Binder substitutions against a GYD domain protein

The target is a GYD domain-containing protein from the Terrabacteria group: MGKYLIRASYTSEAWAAQIDNPQNRIEIVGKQMEALGCKIIEGYYTFGDDDIVIIVESPDNITTASMLMKVASSGALSNISTTVLIDPKDAVEALNKASDFNYIPATKQ

The starting design is a 93-residue helical minibinder: SKKELLRKQGKAALKKKRKAFDELAEKFEDYENGDDNAEEAHAGLSTTAINGLLTLARLSQLYAKDDPELKKEFDKEIAEMWALFVAINKAGQ

Here is the predicted structure of the unmutated complex.
């Protein structure tokens, strides 16, 4: 399982549709994602360049790419992007390896 | 016309995405050659590849929805990015 930060923005048409029928789209999409083994961990509407920020847990990169390509091709979004997230435990492991690495750059020989 | 404008914009977007693909392929080659095999570097490659796919899918809908010939060009770029993405994903296993 991996985690992905997803940022998205709606088109003006999609905002108009949502105003006409207000719903928690984050919850609705979250239920749809369950069919792929994906789960929304956190989700927010935002003020700024993005309209939506969500963190999704997904089985793998392929599942995530397939799901997001479908969402991206819907016509409802003016922008969408993802960032593959690194588990803090894995980041600490990498830091430990770096701390033990005795690198001598070419400029110091 | 509006259709000709969308085609022109779509072709410009494809040229830009071809350049982004070439840059990613070069970075992946550096990764495979052992220059930077850290998990963080692989996450960055994966992020870039997935975003390339998302952007191509969105731009195809935006520009090529009603233009079958332009859609074929987007499908080709998507297929090539998908192949690179799969290669990146396999290298991280």
């Amino acid at each position: 399982m991996g985690k992905y930060l997803i940022r998205a923005s709606y088109t003006s048409e999609a905002w108009a549709a949502q105003i006409d029928n207000p719903q928690n789209r984050i919850e609705i999409v979250g239920k749809q994602m369950e069919a792929l083994g994906c789960k929304i961990i956190e989700g927010y509407y935002t003020f700024g360049d993005d309209d939506i920020v969500i963190i999704v847990e997904s089985p793998d990169n392929i599942t995530t790419a397939s799901m997001l390509m479908k969402v991206a091709s819907s016509g409802a979004l003016s922008n969408i992007s993802t960032t593959v997230l690194i588990d803090p435990k894995d980041a600490v492991e990498a830091l430990n390896k770096a701390s033990d690495f005795n690198y001598i750059p070419a400029t110091k020989q | 016309s509006k259709k000709e404008l969308l085609r022109k914009q779509g072709k410009a977007a494809l040229k830009k995405k071809r350049k982004a693909f070439d840059e990613l392929a070069e970075k992946f080659e550096d990764y495979e050659n052992g220059d930077d095999n850290a998990e963080e570097a692989h996450a960055g490659l994966s992020t870039t590849a997935i975003n390339g796919l998302l952007t191509l899918a969105r731009l195809s809908q935006l520009y090529a929805k009603d233009d079958p010939e332009l859609k074929k060009e987007f499908d080709k770029e998507i297929a090539e990015m998908w192949a690179l993405f799969v290669a990146i994903n396999k290298a991280g296993q």

The site combines a target helix, carrying Asn61, Ile62, Ala65, Leu68 and Met69, with a strand running from Ser78 to Val84, beyond which lie Ile86 and Asp90. The binder's second helix touches both helix and strand, and its third rests on the target helix. All structures and outcomes here are computed, with binding judged by scoring predicted complexes rather than by measurement. Each trial alters the reference, the best design so far, and substituted residues are always the binder's.

1. What happens with aspartate in place of Glu40, isoleucine in place of Leu54 and leucine in place of Asn89? Result: predicted binding is weaker. In the reference, Glu40 touches target Ile86, Leu54 lies between the target's helix and strand, and Asn89 hydrogen-bonds to target Asn61. The variant has no reliable placement, and the loss cannot be assigned to one substitution.

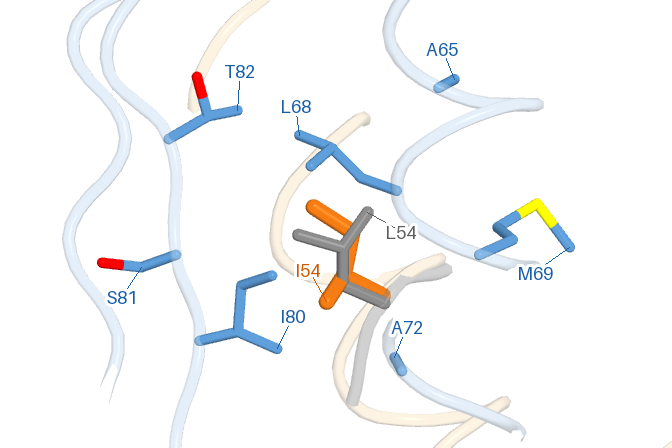
Isoleucine (orange) in place of Leu54 (gray), with target residues including Leu68, Ile80 and Ser81 in blue. The close-ups each come from a single predicted structure, whose polar contacts are dashed; the text goes by what most predictions agree on, which may be fewer bonds.

2. How does tryptophan in place of Leu54 fare? Result: it scores far below the reference. This second-helix leucine fits against target Leu68, Ile80 and Ser81. The much larger indole ring probably overfills that space, although the variant's position is too uncertain to show it.

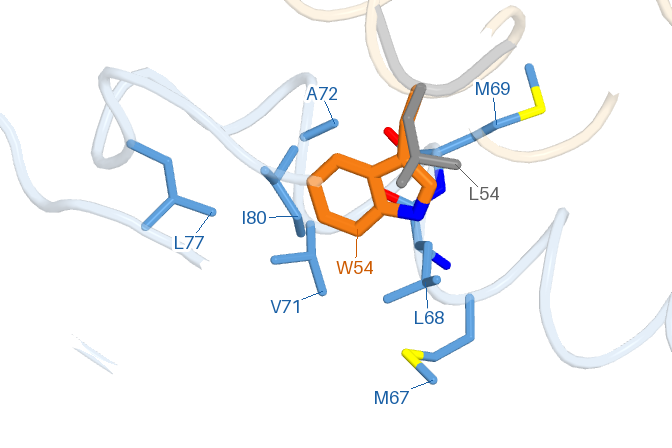
Tryptophan in place of Leu54, overlaid on the reference pose near target Leu68, Met69 and Ile80.

3. What does aspartate in place of Asn89 do? Result: predicted binding is greatly improved, and this becomes the reference. Both side chains hydrogen-bond from the third helix to target Asn61, but a charged carboxylate may accept that bond more strongly than an amide. Elsewhere, binder Leu54 gains contact with target Met69, and binder Trp82 with target Ala65.

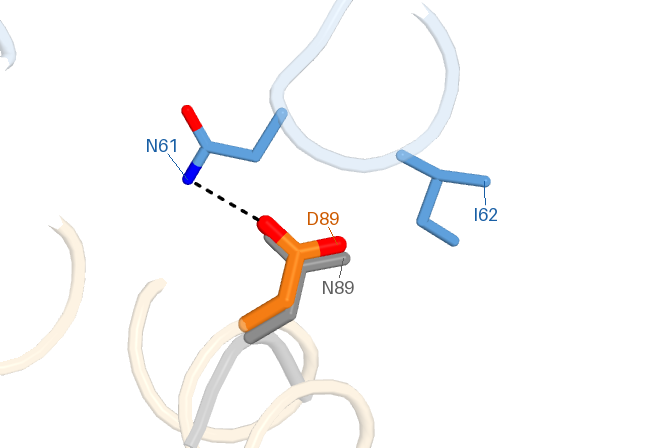
Aspartate in place of Asn89, beside target Asn61 and Ile62.

4. What about serine in place of Asn51, methionine in place of Leu54 and serine in place of Phe85? Result: predicted binding is much weaker. In the reference, Asn51 hydrogen-bonds to the backbone of target Thr82, while Leu54 and Phe85 supply nonpolar packing. No dependable complex emerges, perhaps because the serines are too short to replace the old contacts.

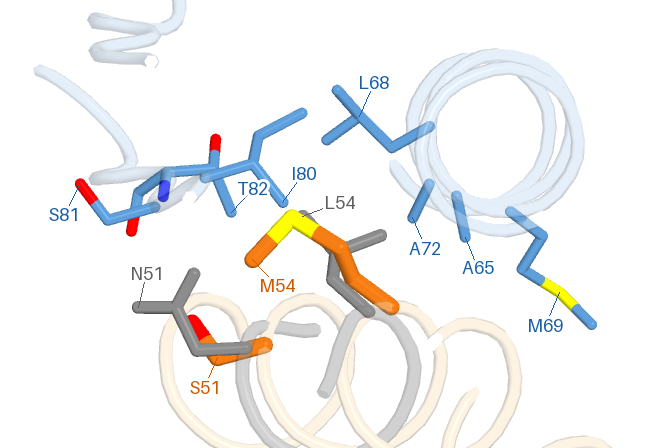
Methionine in place of Leu54 and serine in place of Asn51, near target Leu68, Ser81 and Thr82.

5. What follows from histidine in place of Glu40, phenylalanine in place of Leu53 and serine in place of Ala57? Result: the variant scores far below the reference. Glu40 only grazes target Ile86, whereas Leu53 and Ala57 both meet target Met69. Extra bulk or polarity may suit that methionine poorly, but the new contacts are unresolved.

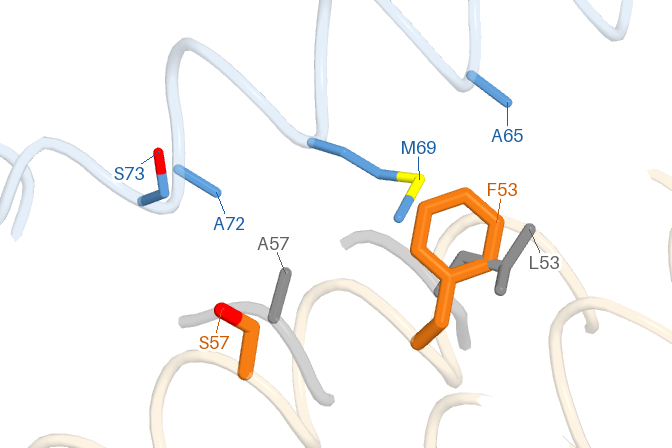
Phenylalanine in place of Leu53 and serine in place of Ala57, near target Ala65, Met69 and Ala72.

6. What does serine in place of Asn51 do alone? Result: it is predicted to weaken binding sharply. From the second helix, Asn51 lies against target Ser81 and Thr82 and bonds to the latter's backbone. Serine can also hydrogen-bond but probably cannot reach as far, and the binder's placement becomes uncertain.

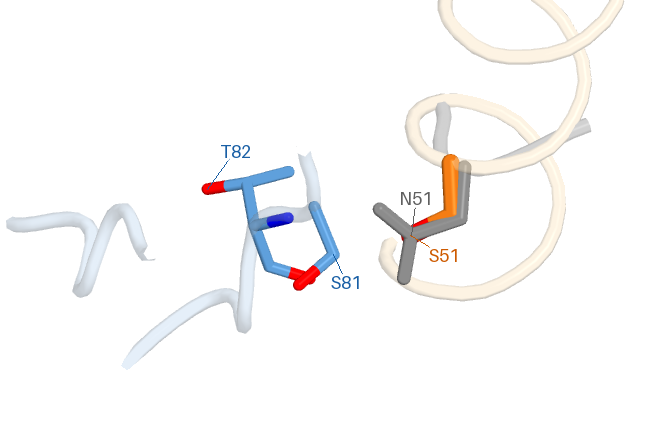
Serine in place of Asn51, overlaid on the reference pose beside target Ser81 and Thr82.

7. How does leucine in place of Asp89 compare? Result: predicted binding is greatly reduced. Leucine branches as aspartate does but has no polar atoms to bond with target Asn61. That missing bond is a likely cause, though there is no trustworthy model of the variant complex to inspect.

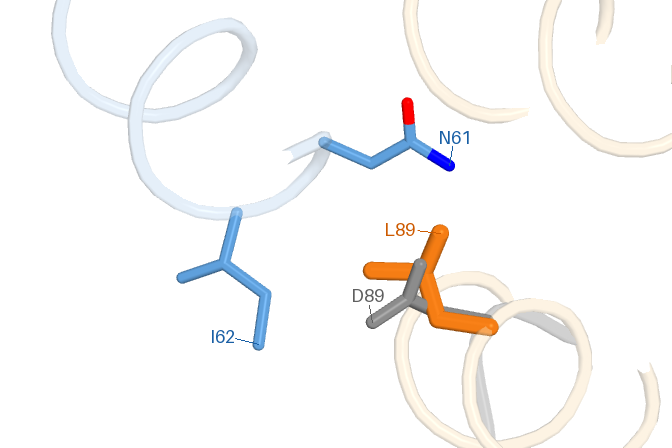
Leucine in place of Asp89, overlaid on the reference pose beside target Asn61 and Ile62.

8. What happens with phenylalanine in place of Ile50 and alanine in place of both Gly52 and Leu54? Result: predicted binding is far weaker. Ile50 sits among target Asn61, Ala65 and Thr82, while Gly52 has no consistent partner. A ring at position 50 could crowd the interface and alanine at 54 could leave a hollow, but no clear arrangement is predicted.

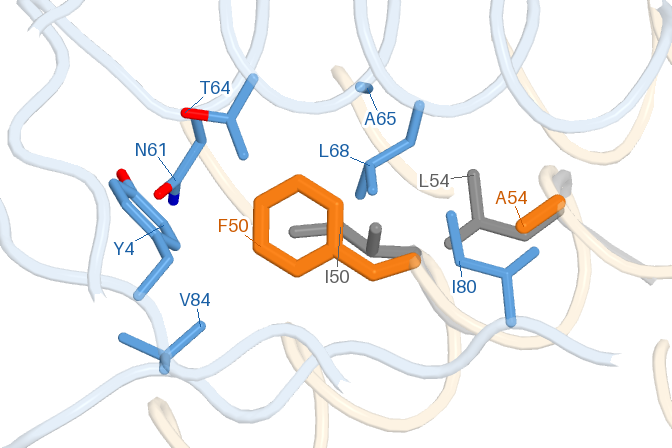
Phenylalanine in place of Ile50 and alanine in place of Leu54, near target Asn61, Ala65, Leu68 and Ile80.

9. What is the effect of serine in place of Phe85 alone? Result: it scores far below the reference. The ring reaches from the third helix to cover target Asn61, Ile62 and Ala65. With serine the binder finds no settled position, plausibly because a small polar group cannot provide that cover.

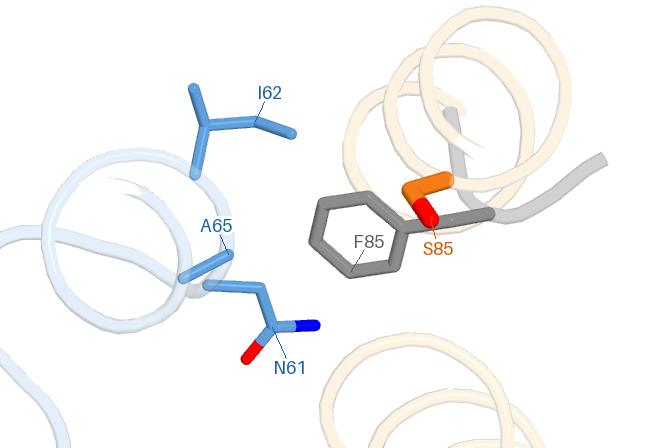
Serine in place of Phe85, beside target Asn61, Ile62 and Ala65.

10. What about arginine in place of Glu39, methionine in place of Leu54 and asparagine in place of Ala57? Result: predicted binding is much reduced. Arg39 keeps contact with target Asp90 without the like-charge pairing, and Asn57 still touches target Met69. Met54 trades target Met69 for Thr82, while binder Ile50 loses target Asn61 and binder Trp82 loses target Ala65. Disturbed packing may outweigh any gain from the charge reversal.

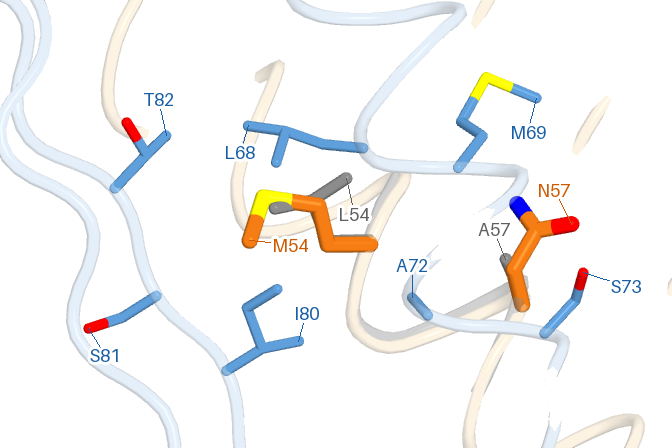
Methionine in place of Leu54 and asparagine in place of Ala57, near target Leu68, Met69, Ile80 and Thr82.

11. How does threonine in place of Asp89 fare? Result: it is predicted to weaken binding greatly. The hydrogen bond to target Asn61 gives way to a glancing touch, and binder Trp82 loses target Ala65. Polarity alone seems insufficient here, since aspartate and asparagine make a bond that the shorter threonine misses.

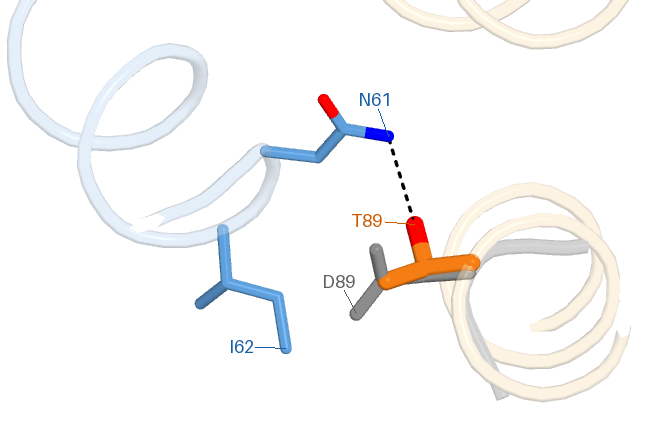
Threonine in place of Asp89, beside target Asn61 and Ile62.

12. What follows from glutamate in place of Ser46, leucine in place of Gln61 and valine in place of Trp82? Result: the variant is far inferior by the score. In the reference, Ser46 hydrogen-bonds to target Asn61, binder Gln61 touches target Ser73 and Gly75, and Trp82 spans target Ile62, Ala65 and Met69. Valine is unlikely to cover as much, but combined substitutions and an uncertain complex leave the cause open.

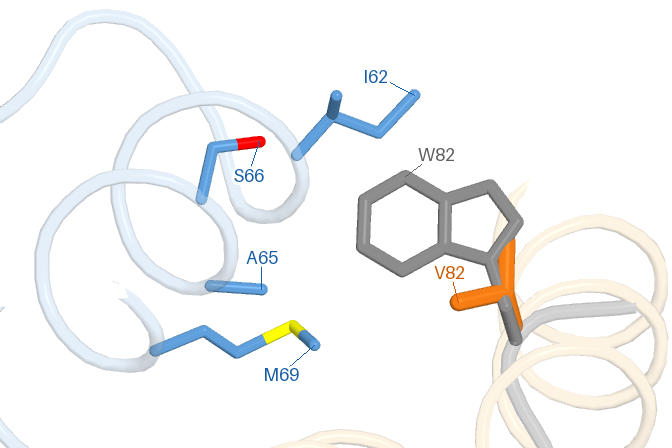
Valine in place of Trp82, overlaid on the reference pose near target Ile62, Ala65 and Met69.

13. What does alanine in place of Asn51 do? Result: predicted binding is much weaker. A methyl group cannot hydrogen-bond to the backbone of target Thr82, and the binder is no longer placed reliably. Together with the serine variant, this suggests that the amide helps hold the helix against the strand.

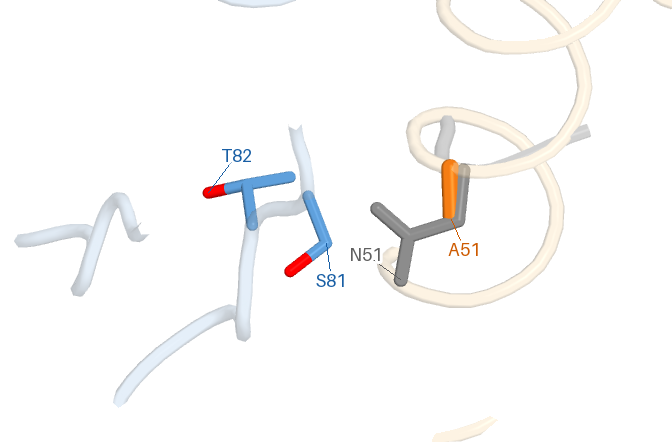
Alanine in place of Asn51, overlaid on the reference pose beside target Ser81 and Thr82.

14. How does isoleucine in place of Ser46 compare? Result: it scores above the reference and is carried forward. This second-helix position gives up its hydrogen bond to target Asn61 and instead nestles against target Asn61 and Val84. The added nonpolar contact probably more than repays the loss, especially with binder Asp89 available as a polar partner.

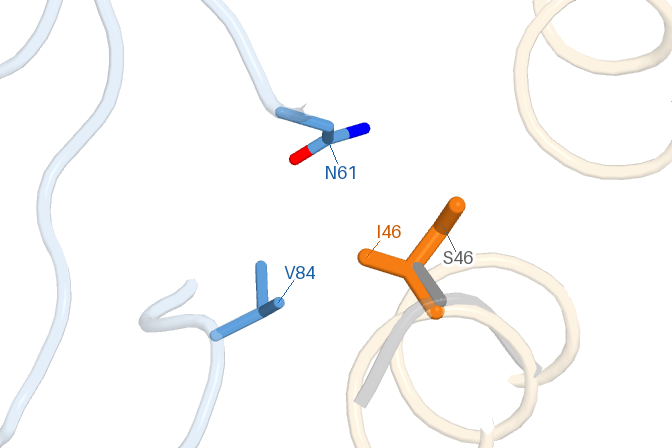
Isoleucine in place of Ser46, beside target Asn61 and Val84.

15. What happens with leucine in place of Asn51? Result: predicted binding is sharply reduced. Leucine is close to asparagine in size but cannot bond to the backbone of target Thr82, and no convincing complex forms in the prediction. Filling the space is apparently not enough.

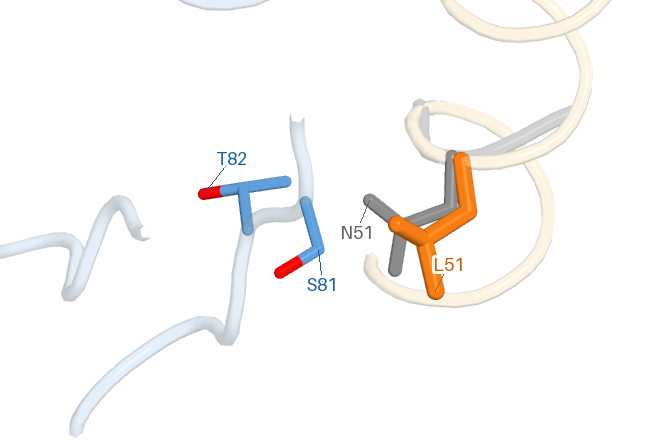
Leucine in place of Asn51, beside target Ser81 and Thr82.

16. With binder Ile46 present, how does serine in place of Phe85 fare? Result: it again scores far below the reference. Ser85 keeps no stable contact where the ring covers target Asn61, Ile62 and Ala65. Binder Leu54 also loses target Met69, and binder Trp82 loses target Ala65, suggesting that the ring supports the surrounding packing.

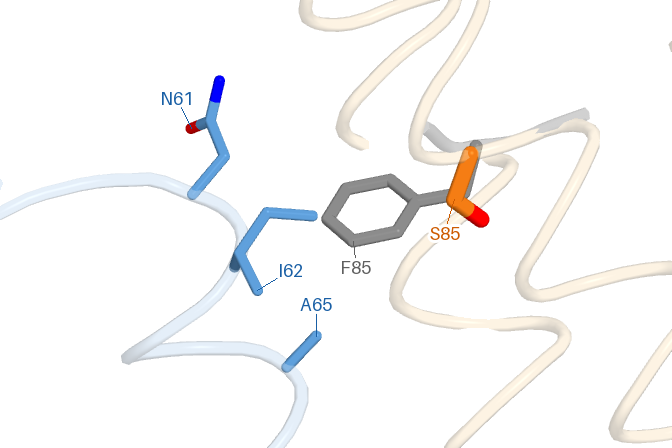
Serine in place of Phe85, with target Asn61, Ile62 and Ala65.

17. What about glutamate in place of Lys17, alanine in place of Glu39 and phenylalanine in place of Glu40? Result: predicted binding is stronger, and all three enter the reference. Phe40 extends the contact with target Ile86 to Ala91 and Ala94, a nonpolar patch suited to a ring. Ala39 only brushes target Ile86 and Asp90 but removes a negative charge beside the latter, while position 17, on the first helix, has no consistent target contact either way. Binder Leu54 gains target Ala72, and binder Arg58 gains target Asn79. Broader packing and less repulsion may both help, but their shares cannot be separated.

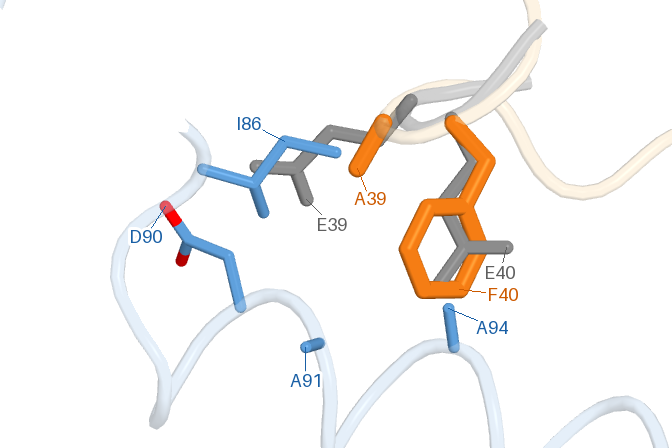
Phenylalanine in place of Glu40 and alanine in place of Glu39, near target Ile86, Asp90, Ala91 and Ala94.

18. What is the effect of arginine in place of Gln61? Result: predicted binding is essentially unchanged, and the reference keeps glutamine. Arginine retains contact with target Ser73 and Gly75 and adds hydrogen bonds to the backbone of target Ser73 and Ser74. The contacts do not explain why these bonds bring no gain.

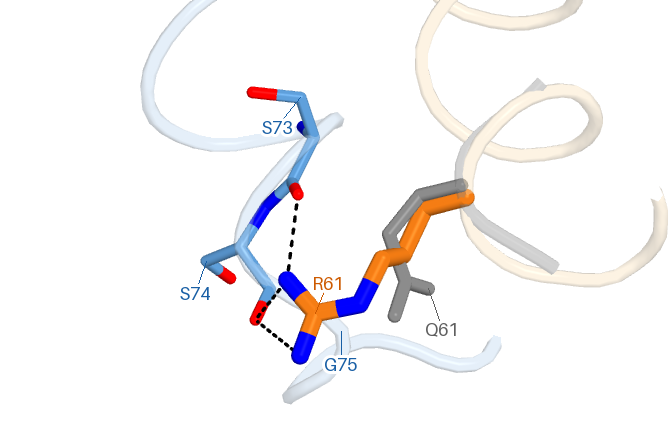
Arginine in place of Gln61, beside target Ser73, Ser74 and Gly75.

19. What does proline in place of Ile46 do? Result: it is inferior by the score. Proline only skims target Asn61 and Val84, where isoleucine sits snugly, and binder Leu54 loses target Ala72. Lacking a backbone amide hydrogen, proline may also distort the second helix.

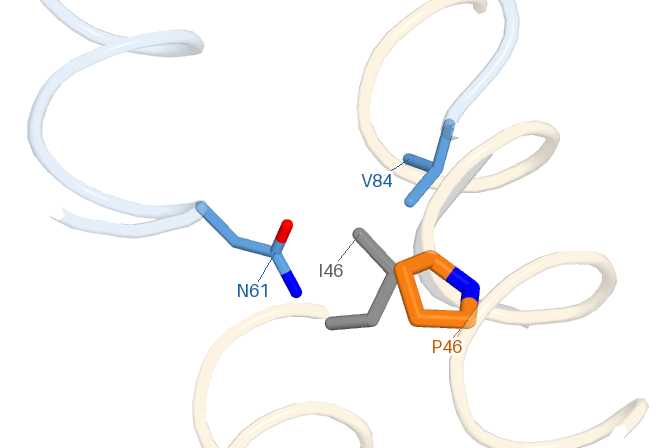
Proline in place of Ile46, beside target Asn61 and Val84.

The best design is the reference from trial 17, which carries Glu17, Ala39, Phe40, Ile46 and Asp89 and scores far above the start: SKKELLRKQGKAALKKERKAFDELAEKFEDYENGDDNAAFAHAGLITTAINGLLTLARLSQLYAKDDPELKKEFDKEIAEMWALFVAIDKAGQ

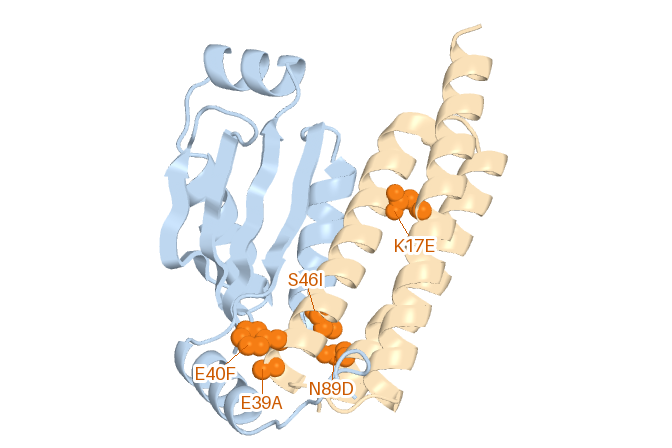
The whole final complex, with the target pale blue, the binder pale orange and side chains that differ from the start as orange spheres.

Against this target, the predictions favor a largely nonpolar face with two precise polar contacts: binder Asn51 to the backbone of target Thr82, and binder Asp89 to target Asn61. Single substitutions also support leucine at binder position 54, phenylalanine at 85 and isoleucine at 46. Phenylalanine at 40 and alanine at 39 are favored only as part of a group. Binder Ile50, Leu53, Ala57 and Trp82 cover the target helix, and binder Thr47 and Arg58 bond to the strand's backbone, though none of these is tested alone.

The predictions argue against shorter or nonpolar side chains at binder positions 51 and 89, a ring as large as tryptophan at 54, a small polar residue at 85 and proline at 46.